# Reading a Minibinder Interface on the Cysteine Protease Prp

The target is the ribosomal processing cysteine protease Prp from Eubacteriales, and the binder is a 75-residue minibinder.

Target sequence: MTKIRFTLKSGQPVSFLMEGHAGAGLSGNDIVCAALSSAAYMAANTITDVMGVRADAAVSDARFSLSLPDDTPREAIQVMEGLRLHFVQLEDQYPASIQLENTEV

Starting binder sequence: SPKEAFKEYIEKIRLFATESEQAKHIGKPELEYVSSLLSNEGFRELNDEQLEKLVRTFSNAADQLIAAYEAQKKS

Modelled complex:
């Protein structure tokens, strides 16, 4: 089970936290975790490396988080929203493997 | 060229999505997300360096995904 929480401000995603066993051992049931991690890395690197946003990214054992600063450009917020919608689609396909939550602050 | 590298990435994921029903359910949504990213207004004016970073990011993600799928098959 991979748990994902997006934090929303005025309906817009400003952070995510992904928790769960993220394929450190390649357990044979990790393809769903790999799909989630692949998309999360694409979004994070696009925002930080390509768009140059100084976001707070952290990766550790079974945890991956990204937090956007208050002055984040609209285009980078849209990358985060695209990621959120992508995870909604994956959750629909793998409802036993993915728990997605959205929390307005 | 970055354009040719994008074509290679797209073909790699498309081919991956034909490997199995599971790979299809992973690969098709990834192609849709990439299409969404490529339609982002912030990407309309990327210089060559930024475009190269984007392609490298996508290619690395695809390589990791395919490697995880192949490792799963071995177990």
């Amino acid at each position: 089970m991979t748990k994902i929480r997006f934090t929303l401000k005025s309906g817009q995603p400003v952070s995510f936290l992904m928790e769960g066993h993220a394929g450190a051992g390649l357990s044979g049931n990790d393809i769903v975790c790999a799909a989630l991690s692949s998309a999360a890395y694409m979004a994070a690197n696009t925002i930080t490396d390509v768009m140059g946003v100084r976001a707070d990214a952290a990766v550790s054992d079974a945890r991956f988080s990204l937090s956007l600063p208050d002055d984040t450009p609209r285009e980078a917020i849209q990358v985060m929203e695209g990621l959120r919608l992508h995870f909604v689609q994956l959750e629909d396909q793998y409802p036993a493997s993915i728990q997605l939550e959205n929390t307005e602050v | 060229s970055p354009k040719e590298a994008f074509k290679e990435y797209i073909e790699k994921i498309r081919l991956f999505a034909t490997e199995s029903e599971q790979a299809k359910h992973i690969g098709k949504p990834e192609l849709e997300y990439v299409s969404s990213l490529l339609s982002n207004e912030g990407f309309r004016e990327l210089n060559d360096e930024q475009l190269e970073k984007l392609v490298r990011t996508f290619s690395n993600a695809a390589d990791q995904l395919i490697a995880a799928y192949e490792a799963q098959k071995k177990s």

Every structure and outcome here is computed, not measured, so the predicted effects on binding could be wrong.

## Helix 2 beside His86 and Gln93

Problem: The starting design is the current lead. What does H25F do in the binder's helix 2, where an aromatic ring that can hydrogen-bond becomes one that cannot?

Solution: Predicted binding is greatly reduced, and the current lead stays. His25 hydrogen-bonds to the target's Gln93 and packs against Gln93 and Tyr94. With Phe25 the model finds no reliable placement, so there are no new contacts to read. Losing the polar partner for Gln93 may be part of the cost.

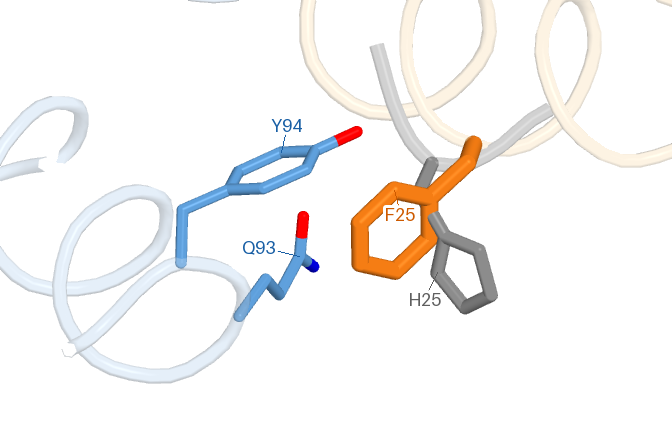
Close-up of H25F near the target's Gln93 and Tyr94, with the old side chain in gray, the new one in orange and the target's residues in blue. Each close-up shows one of several predicted models, with close polar atoms joined by dashes; only those that persist from model to model count as bonds in the text.

Problem: One turn further along helix 2, how does P29V compare with the current lead?

Solution: It outperforms the lead in silico by a wide margin and becomes the current lead. Pro29 packs on the target's Leu90, and its backbone hydrogen-bonds to His86. Val29 packs on both His86 and Leu90. Valine probably sits more easily within a helix than proline does. Nearby, Val34 gains packing on Met42.

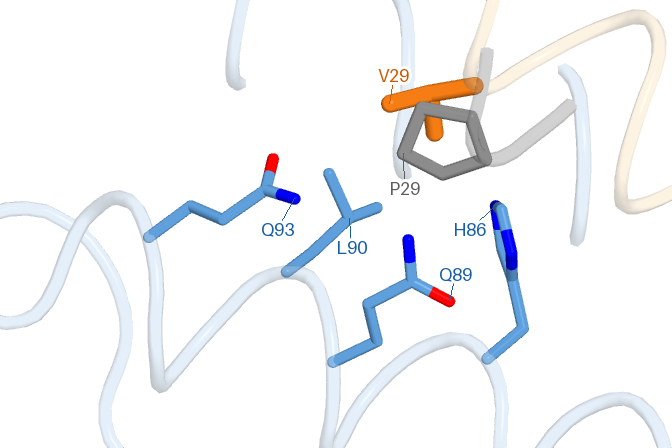
Close-up of P29V beside the target's His86, Gln89, Leu90 and Gln93.

## Helix 3 over Ile31 and Tyr41

Problem: In the binder's helix 3, does the shape of a greasy side chain matter when L65I swaps one for another of equal size?

Solution: Predicted binding is essentially unchanged, so the lead is kept. Leu65 packs on the target's Ile31 and Ala34, while Ile65 packs on Ile31 and Ala35. The two side chains match in size and polarity, which likely explains why either is accepted.

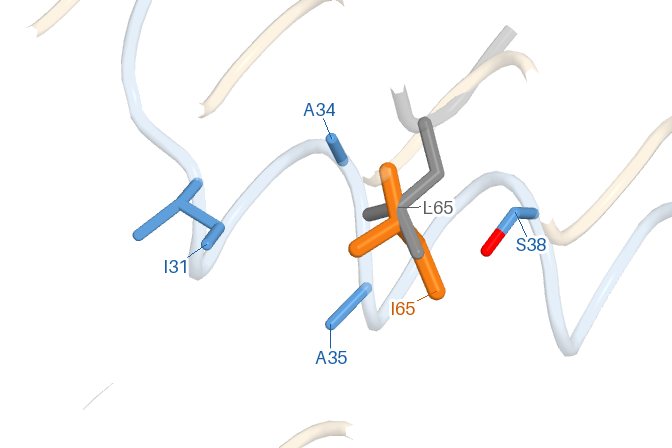
Close-up of L65I near the target's Ile31, Ala34, Ala35 and Ser38.

Problem: What happens at the neighboring position with Q64M, a polar side chain exchanged for a nonpolar one?

Solution: The change is predicted to be advantageous, and this mutant is the current lead from here on. Gln64 has no lasting contact with the target, whereas Met64 packs on Tyr41. A flexible, nonpolar side chain plausibly makes better use of that aromatic surface.

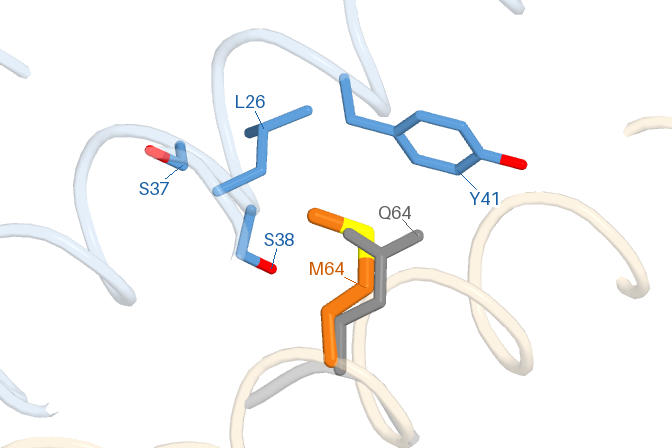
Close-up of Q64M near the target's Leu26, Ser37, Ser38 and Tyr41.

## Between the helices, from Ser38 to Ile31

Problem: Can helix 2 accept E30P, which replaces an acidic side chain with proline?

Solution: It is predicted to be severely damaging, and the lead does not move. Glu30 hydrogen-bonds to the target's Ser38. For Pro30 the model gives no dependable pose, so its contacts cannot be described. Proline tends to disrupt helices, a likely reason for so large a drop.

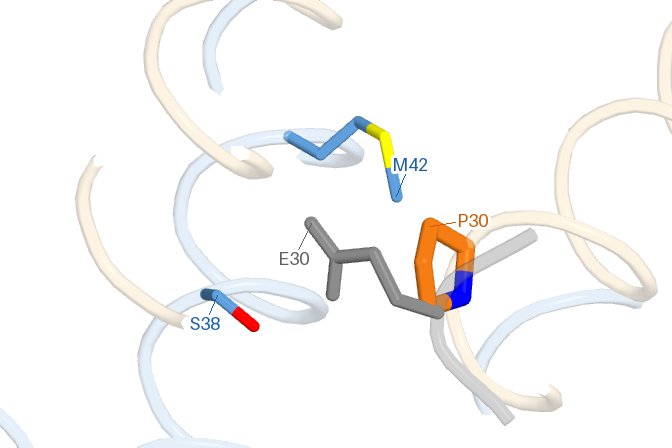
Close-up of E30P near the target's Ser38 and Met42.

Problem: Near the end of helix 3, how does Y69E fare when a large aromatic gives way to a smaller, charged side chain?

Solution: Predicted affinity rises, and the mutant takes over as the current lead. Tyr69 and Glu69 both pack on the target's Ile31. Elsewhere, Gln22 gains contact with Tyr94 and Ile26 with Val32, but His25 loses its hydrogen bond to Gln93. These mixed shifts do not really explain the gain, since a charge beside isoleucine is not an obvious benefit.

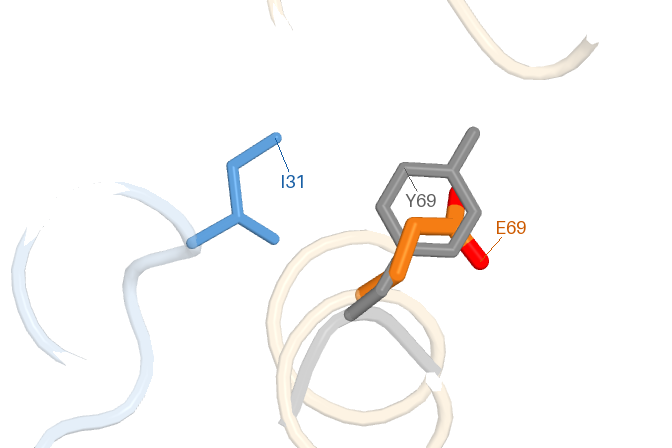
Close-up of Y69E at the target's Ile31.

Problem: In the middle of helix 3, what does T57N change by bringing in a slightly larger, more polar side chain?

Solution: It is predicted to be tolerated, with no clear difference from the lead, which stays. Thr57 packs on the target's Tyr41, Met42 and Asn45. Asn57 keeps only the Asn45 packing but adds a hydrogen bond to Thr46. The new polar contact may roughly offset the lost packing.

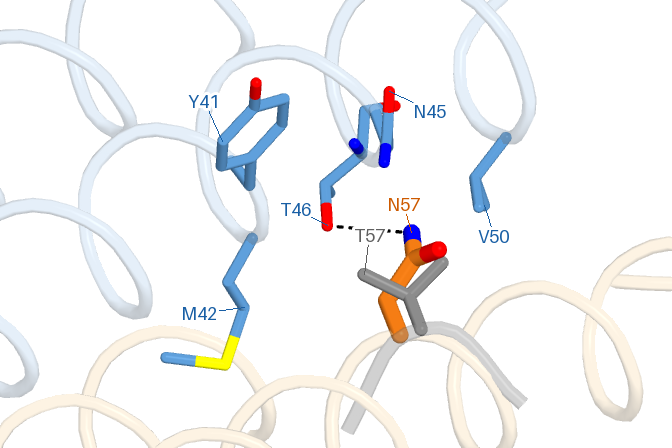
Close-up of T57N among the target's Tyr41, Met42, Asn45, Thr46 and Val50.

## Helix 2 along Ile31 and Met42

Problem: What is the combined effect of I26A/E30K, which trims a greasy side chain and reverses a charge one turn away?

Solution: The double mutant underperforms badly in silico, and the lead remains. Ile26 packs on the target's Ile31, Val32, Ala35 and Tyr94, while Glu30 hydrogen-bonds to Ser38 and packs on Met42. Neither replacement is placed with confidence. Alanine is too small to fill isoleucine's space, which may contribute, but the loss cannot be divided between the two changes.

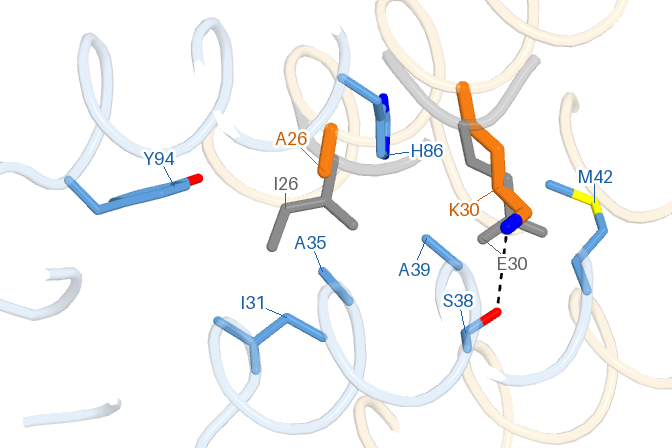
Close-up of I26A/E30K near the target's Ile31, Ala35, Ser38, Ala39, Met42, His86 and Tyr94.

Problem: Nearer the start of helix 2, what follows from Q22P?

Solution: Predicted binding is reduced, so this change is not carried forward. Gln22 packs on the target's Ile31 and Tyr94, but Pro22 makes only slight contact with Tyr94. Ile26 also loses its packing on Val32. Proline's poor fit within a helix is a plausible cause.

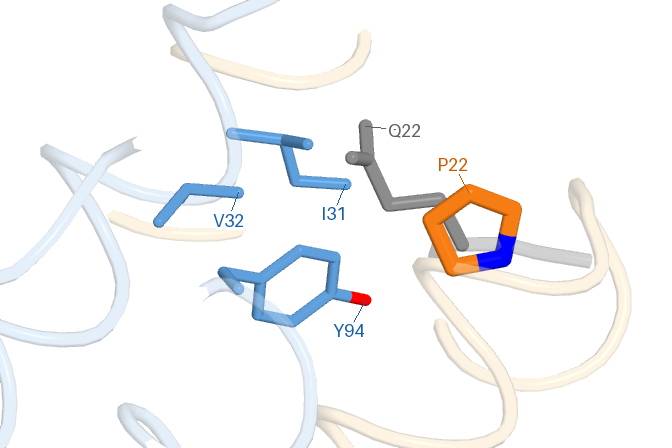
Close-up of Q22P near the target's Ile31, Val32 and Tyr94.

Problem: Next door, is there room for A23K, a long, positively charged side chain in place of a tiny one?

Solution: Predicted affinity falls sharply, and the lead holds. Both Ala23 and Lys23 only graze the target's Ile31. The visible losses are at neighboring positions: Ile26 no longer packs on Val32, nor Glu69 on Ile31. A bulky charge beside this greasy patch probably disturbs the packing around it.

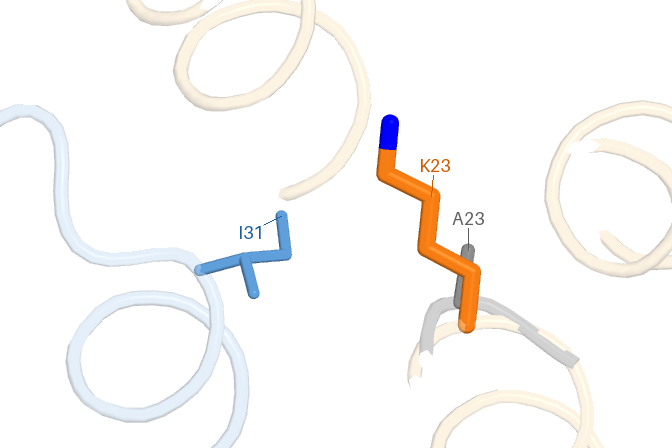
Close-up of A23K at the target's Ile31.

## Helix 3 and its leading loop, around Val50

Problem: Does a larger, aromatic side chain help at the start of helix 3, as in L54Y?

Solution: No; it is predicted to be damaging, and the lead is retained. Leu54 packs on the target's Val50, and Tyr54 reaches both Thr46 and Val50. Even so, Gln50 loses its hydrogen bond to the backbone of Val50, and Asn60 loses its bond to Tyr41. The extra bulk may push neighbors out of place.

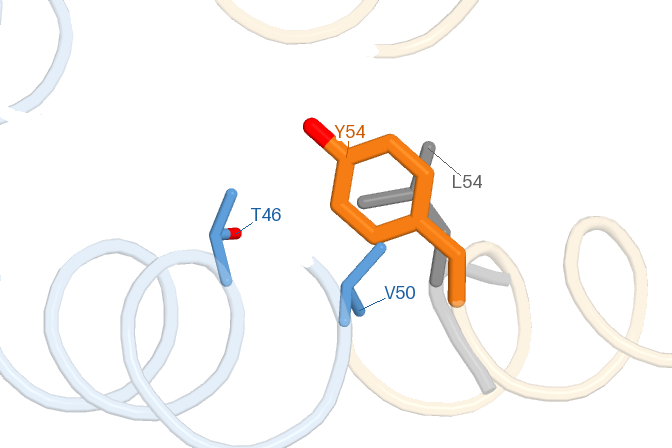
Close-up of L54Y near the target's Thr46 and Val50.

Problem: How does L46I/E69L perform, pairing a subtle swap in the loop with a charged-to-greasy change late in helix 3?

Solution: Predicted binding is improved, and this double mutant becomes the current lead. Leu46 packs on the target's Val50, a contact Ile46 does not keep. Leu69 still packs on Ile31, as Glu69 does. Leucine is a natural nonpolar match for isoleucine, but the pair was tried only together, so neither change can claim the gain.

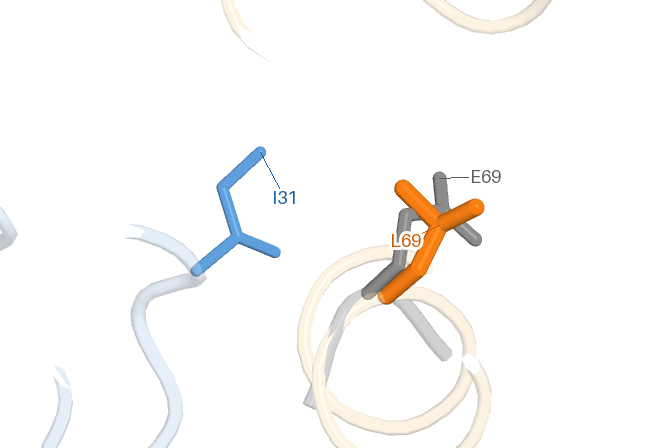
Close-up of E69L, one half of L46I/E69L, at the target's Ile31.

Problem: Back at position 64 in helix 3, can M64H replace a greasy side chain with a polar aromatic one?

Solution: Predicted affinity is about level, and the lead stays. Met64 packs on the target's Ser37, Ser38 and Tyr41. His64 gives up Tyr41 but packs on Ala34, Ser37 and Ser38 and hydrogen-bonds to Ser37. One kind of contact seems to compensate for the other.

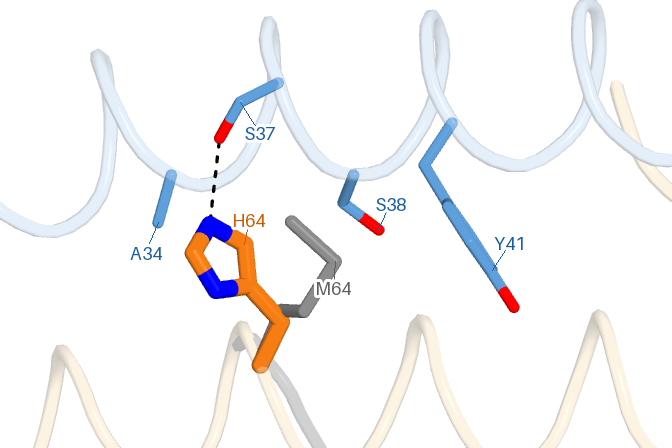
Close-up of M64H near the target's Ala34, Ser37, Ser38 and Tyr41.

## The Glu75 loop and the Met42 surface

Problem: In the loop after helix 2, what does N40R do by introducing a longer, positively charged side chain?

Solution: It falls far behind the lead in silico and is dropped. The side chain of Asn40 hydrogen-bonds to the backbone of the target's Glu75. Arg40 bonds instead to the backbone of Gln78 and packs on Gln78 and Val79. Meanwhile Tyr33 loses its hydrogen bond to the backbone of Val79, perhaps because the larger arginine crowds that area.

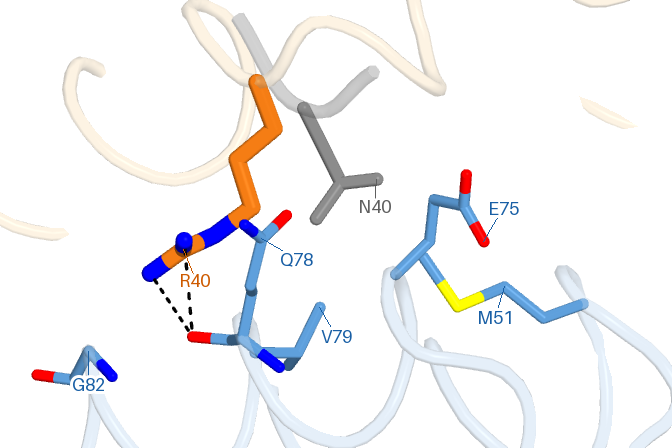
Close-up of N40R near the target's Met51, Glu75, Gln78, Val79 and Gly82.

Problem: How much does the aromatic ring in helix 3 matter when F58A removes it?

Solution: Predicted binding is reduced, leaving the lead in place. Phe58 packs on the target's Met42, while Ala58 hardly reaches it. The smaller side chain probably leaves that surface poorly covered. Lys53 also loses its salt bridge with Asp49.

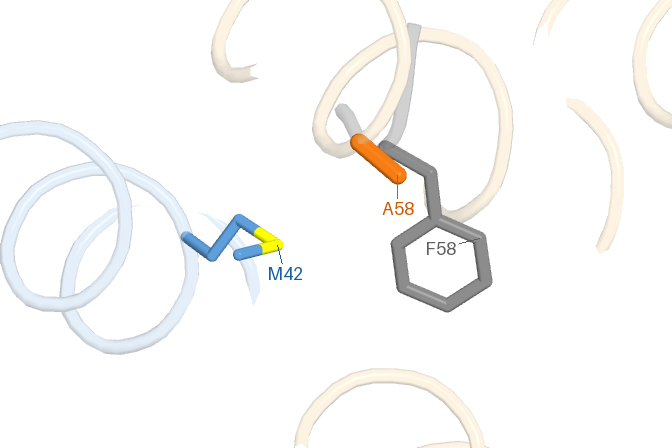
Close-up of F58A at the target's Met42.

Problem: What does E30A reveal about helix 2, now that the acidic side chain is cut back without adding a proline or a positive charge?

Solution: This mutant underperforms in silico, and the lead is unchanged. Glu30 hydrogen-bonds to the target's Ser38 and packs on Met42. Ala30 does neither and only brushes His86. Alanine's side chain is too short and nonpolar to replace those contacts, a likely reason for the loss.

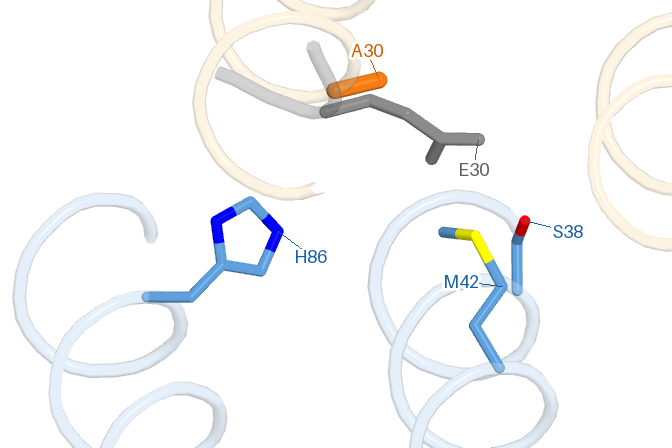
Close-up of E30A near the target's Ser38, Met42 and His86.

## The rim, from Tyr94 to Asp49

Problem: Near the start of helix 2, is a shorter polar side chain enough, as in Q22S?

Solution: It appears so: the change is predicted to be tolerated, though it gives no reason to replace the lead. Gln22 packs on the target's Ile31 and Tyr94, and Ser22 touches both only lightly. His25 also loses its contacts with Tyr94. The contacts alone would suggest a cost, so they do not explain the even result.

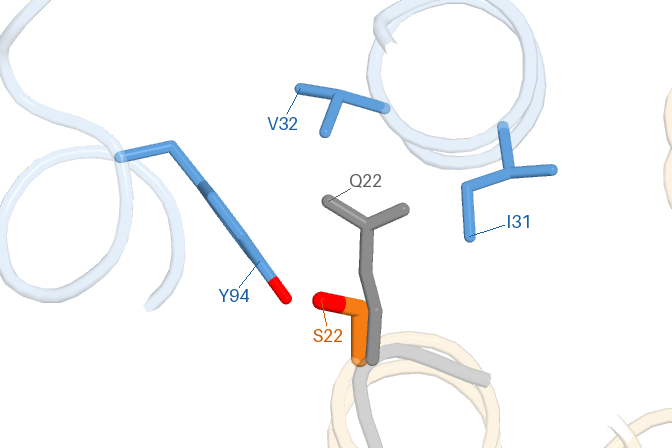
Close-up of Q22S near the target's Ile31, Val32 and Tyr94.

Problem: Early in helix 3, does the type of positive side chain matter in K53R?

Solution: Predicted binding is unchanged, and the lead is kept. Lys53 and Arg53 both pack on the target's Asp49 and form a salt bridge with it. Keeping the positive charge is probably what counts here.

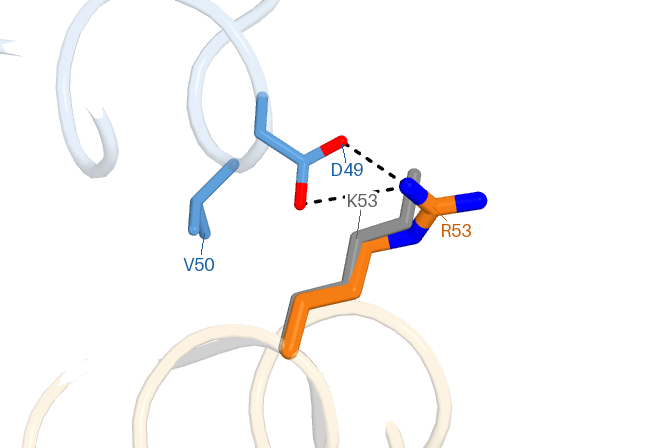
Close-up of K53R near the target's Asp49 and Val50.

The overall best is therefore the L46I/E69L mutant, which also carries P29V and Q64M. It is predicted to bind far better than the starting design.

Final binder sequence: SPKEAFKEYIEKIRLFATESEQAKHIGKVELEYVSSLLSNEGFREINDEQLEKLVRTFSNAADMLIAALEAQKKS

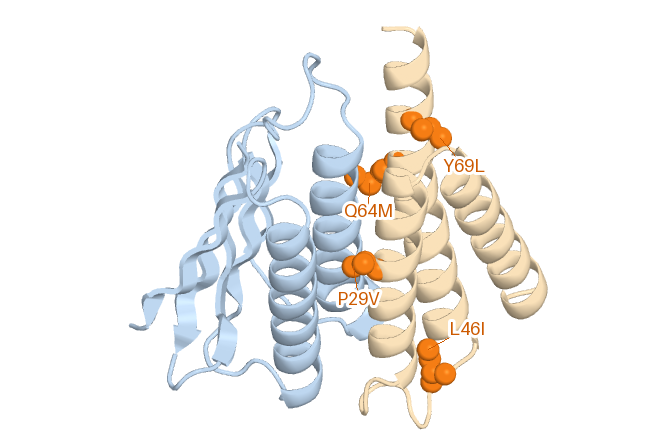
The whole final complex, with the target in pale blue, the binder in pale orange, and the side chains that differ from the start as orange spheres.

## What this target wants from a binder

The predictions favor two binder helices that cover a largely greasy surface and place a few polar groups with care. On helix 2, valine at position 29 suits His86 and Leu90 better than proline. Glutamate at 30 is worth keeping for Ser38 and Met42: alanine and proline both lose, as does lysine, though that was tested only alongside I26A. Histidine at 25 is favored over phenylalanine near Gln93 and Tyr94. Position 23 should stay small, and position 22 accepts glutamine or serine but not proline.

On helix 3, phenylalanine at 58 covers Met42, and leucine at 54 does better than tyrosine near Val50. Position 65 takes leucine or isoleucine, and position 57 takes threonine or asparagine. At 64, methionine improves on glutamine, and histidine does about as well as methionine. Position 69, facing Ile31, favors glutamate over tyrosine; leucine looks better still, but it arrived together with L46I. A positive charge at 53 suits Asp49.

In the loop, asparagine at 40 is preferred to arginine beside Glu75. Overall, the predictions advise against prolines within helix 2, against bulky charge beside Ile31, and against trimming the side chains that cover Met42.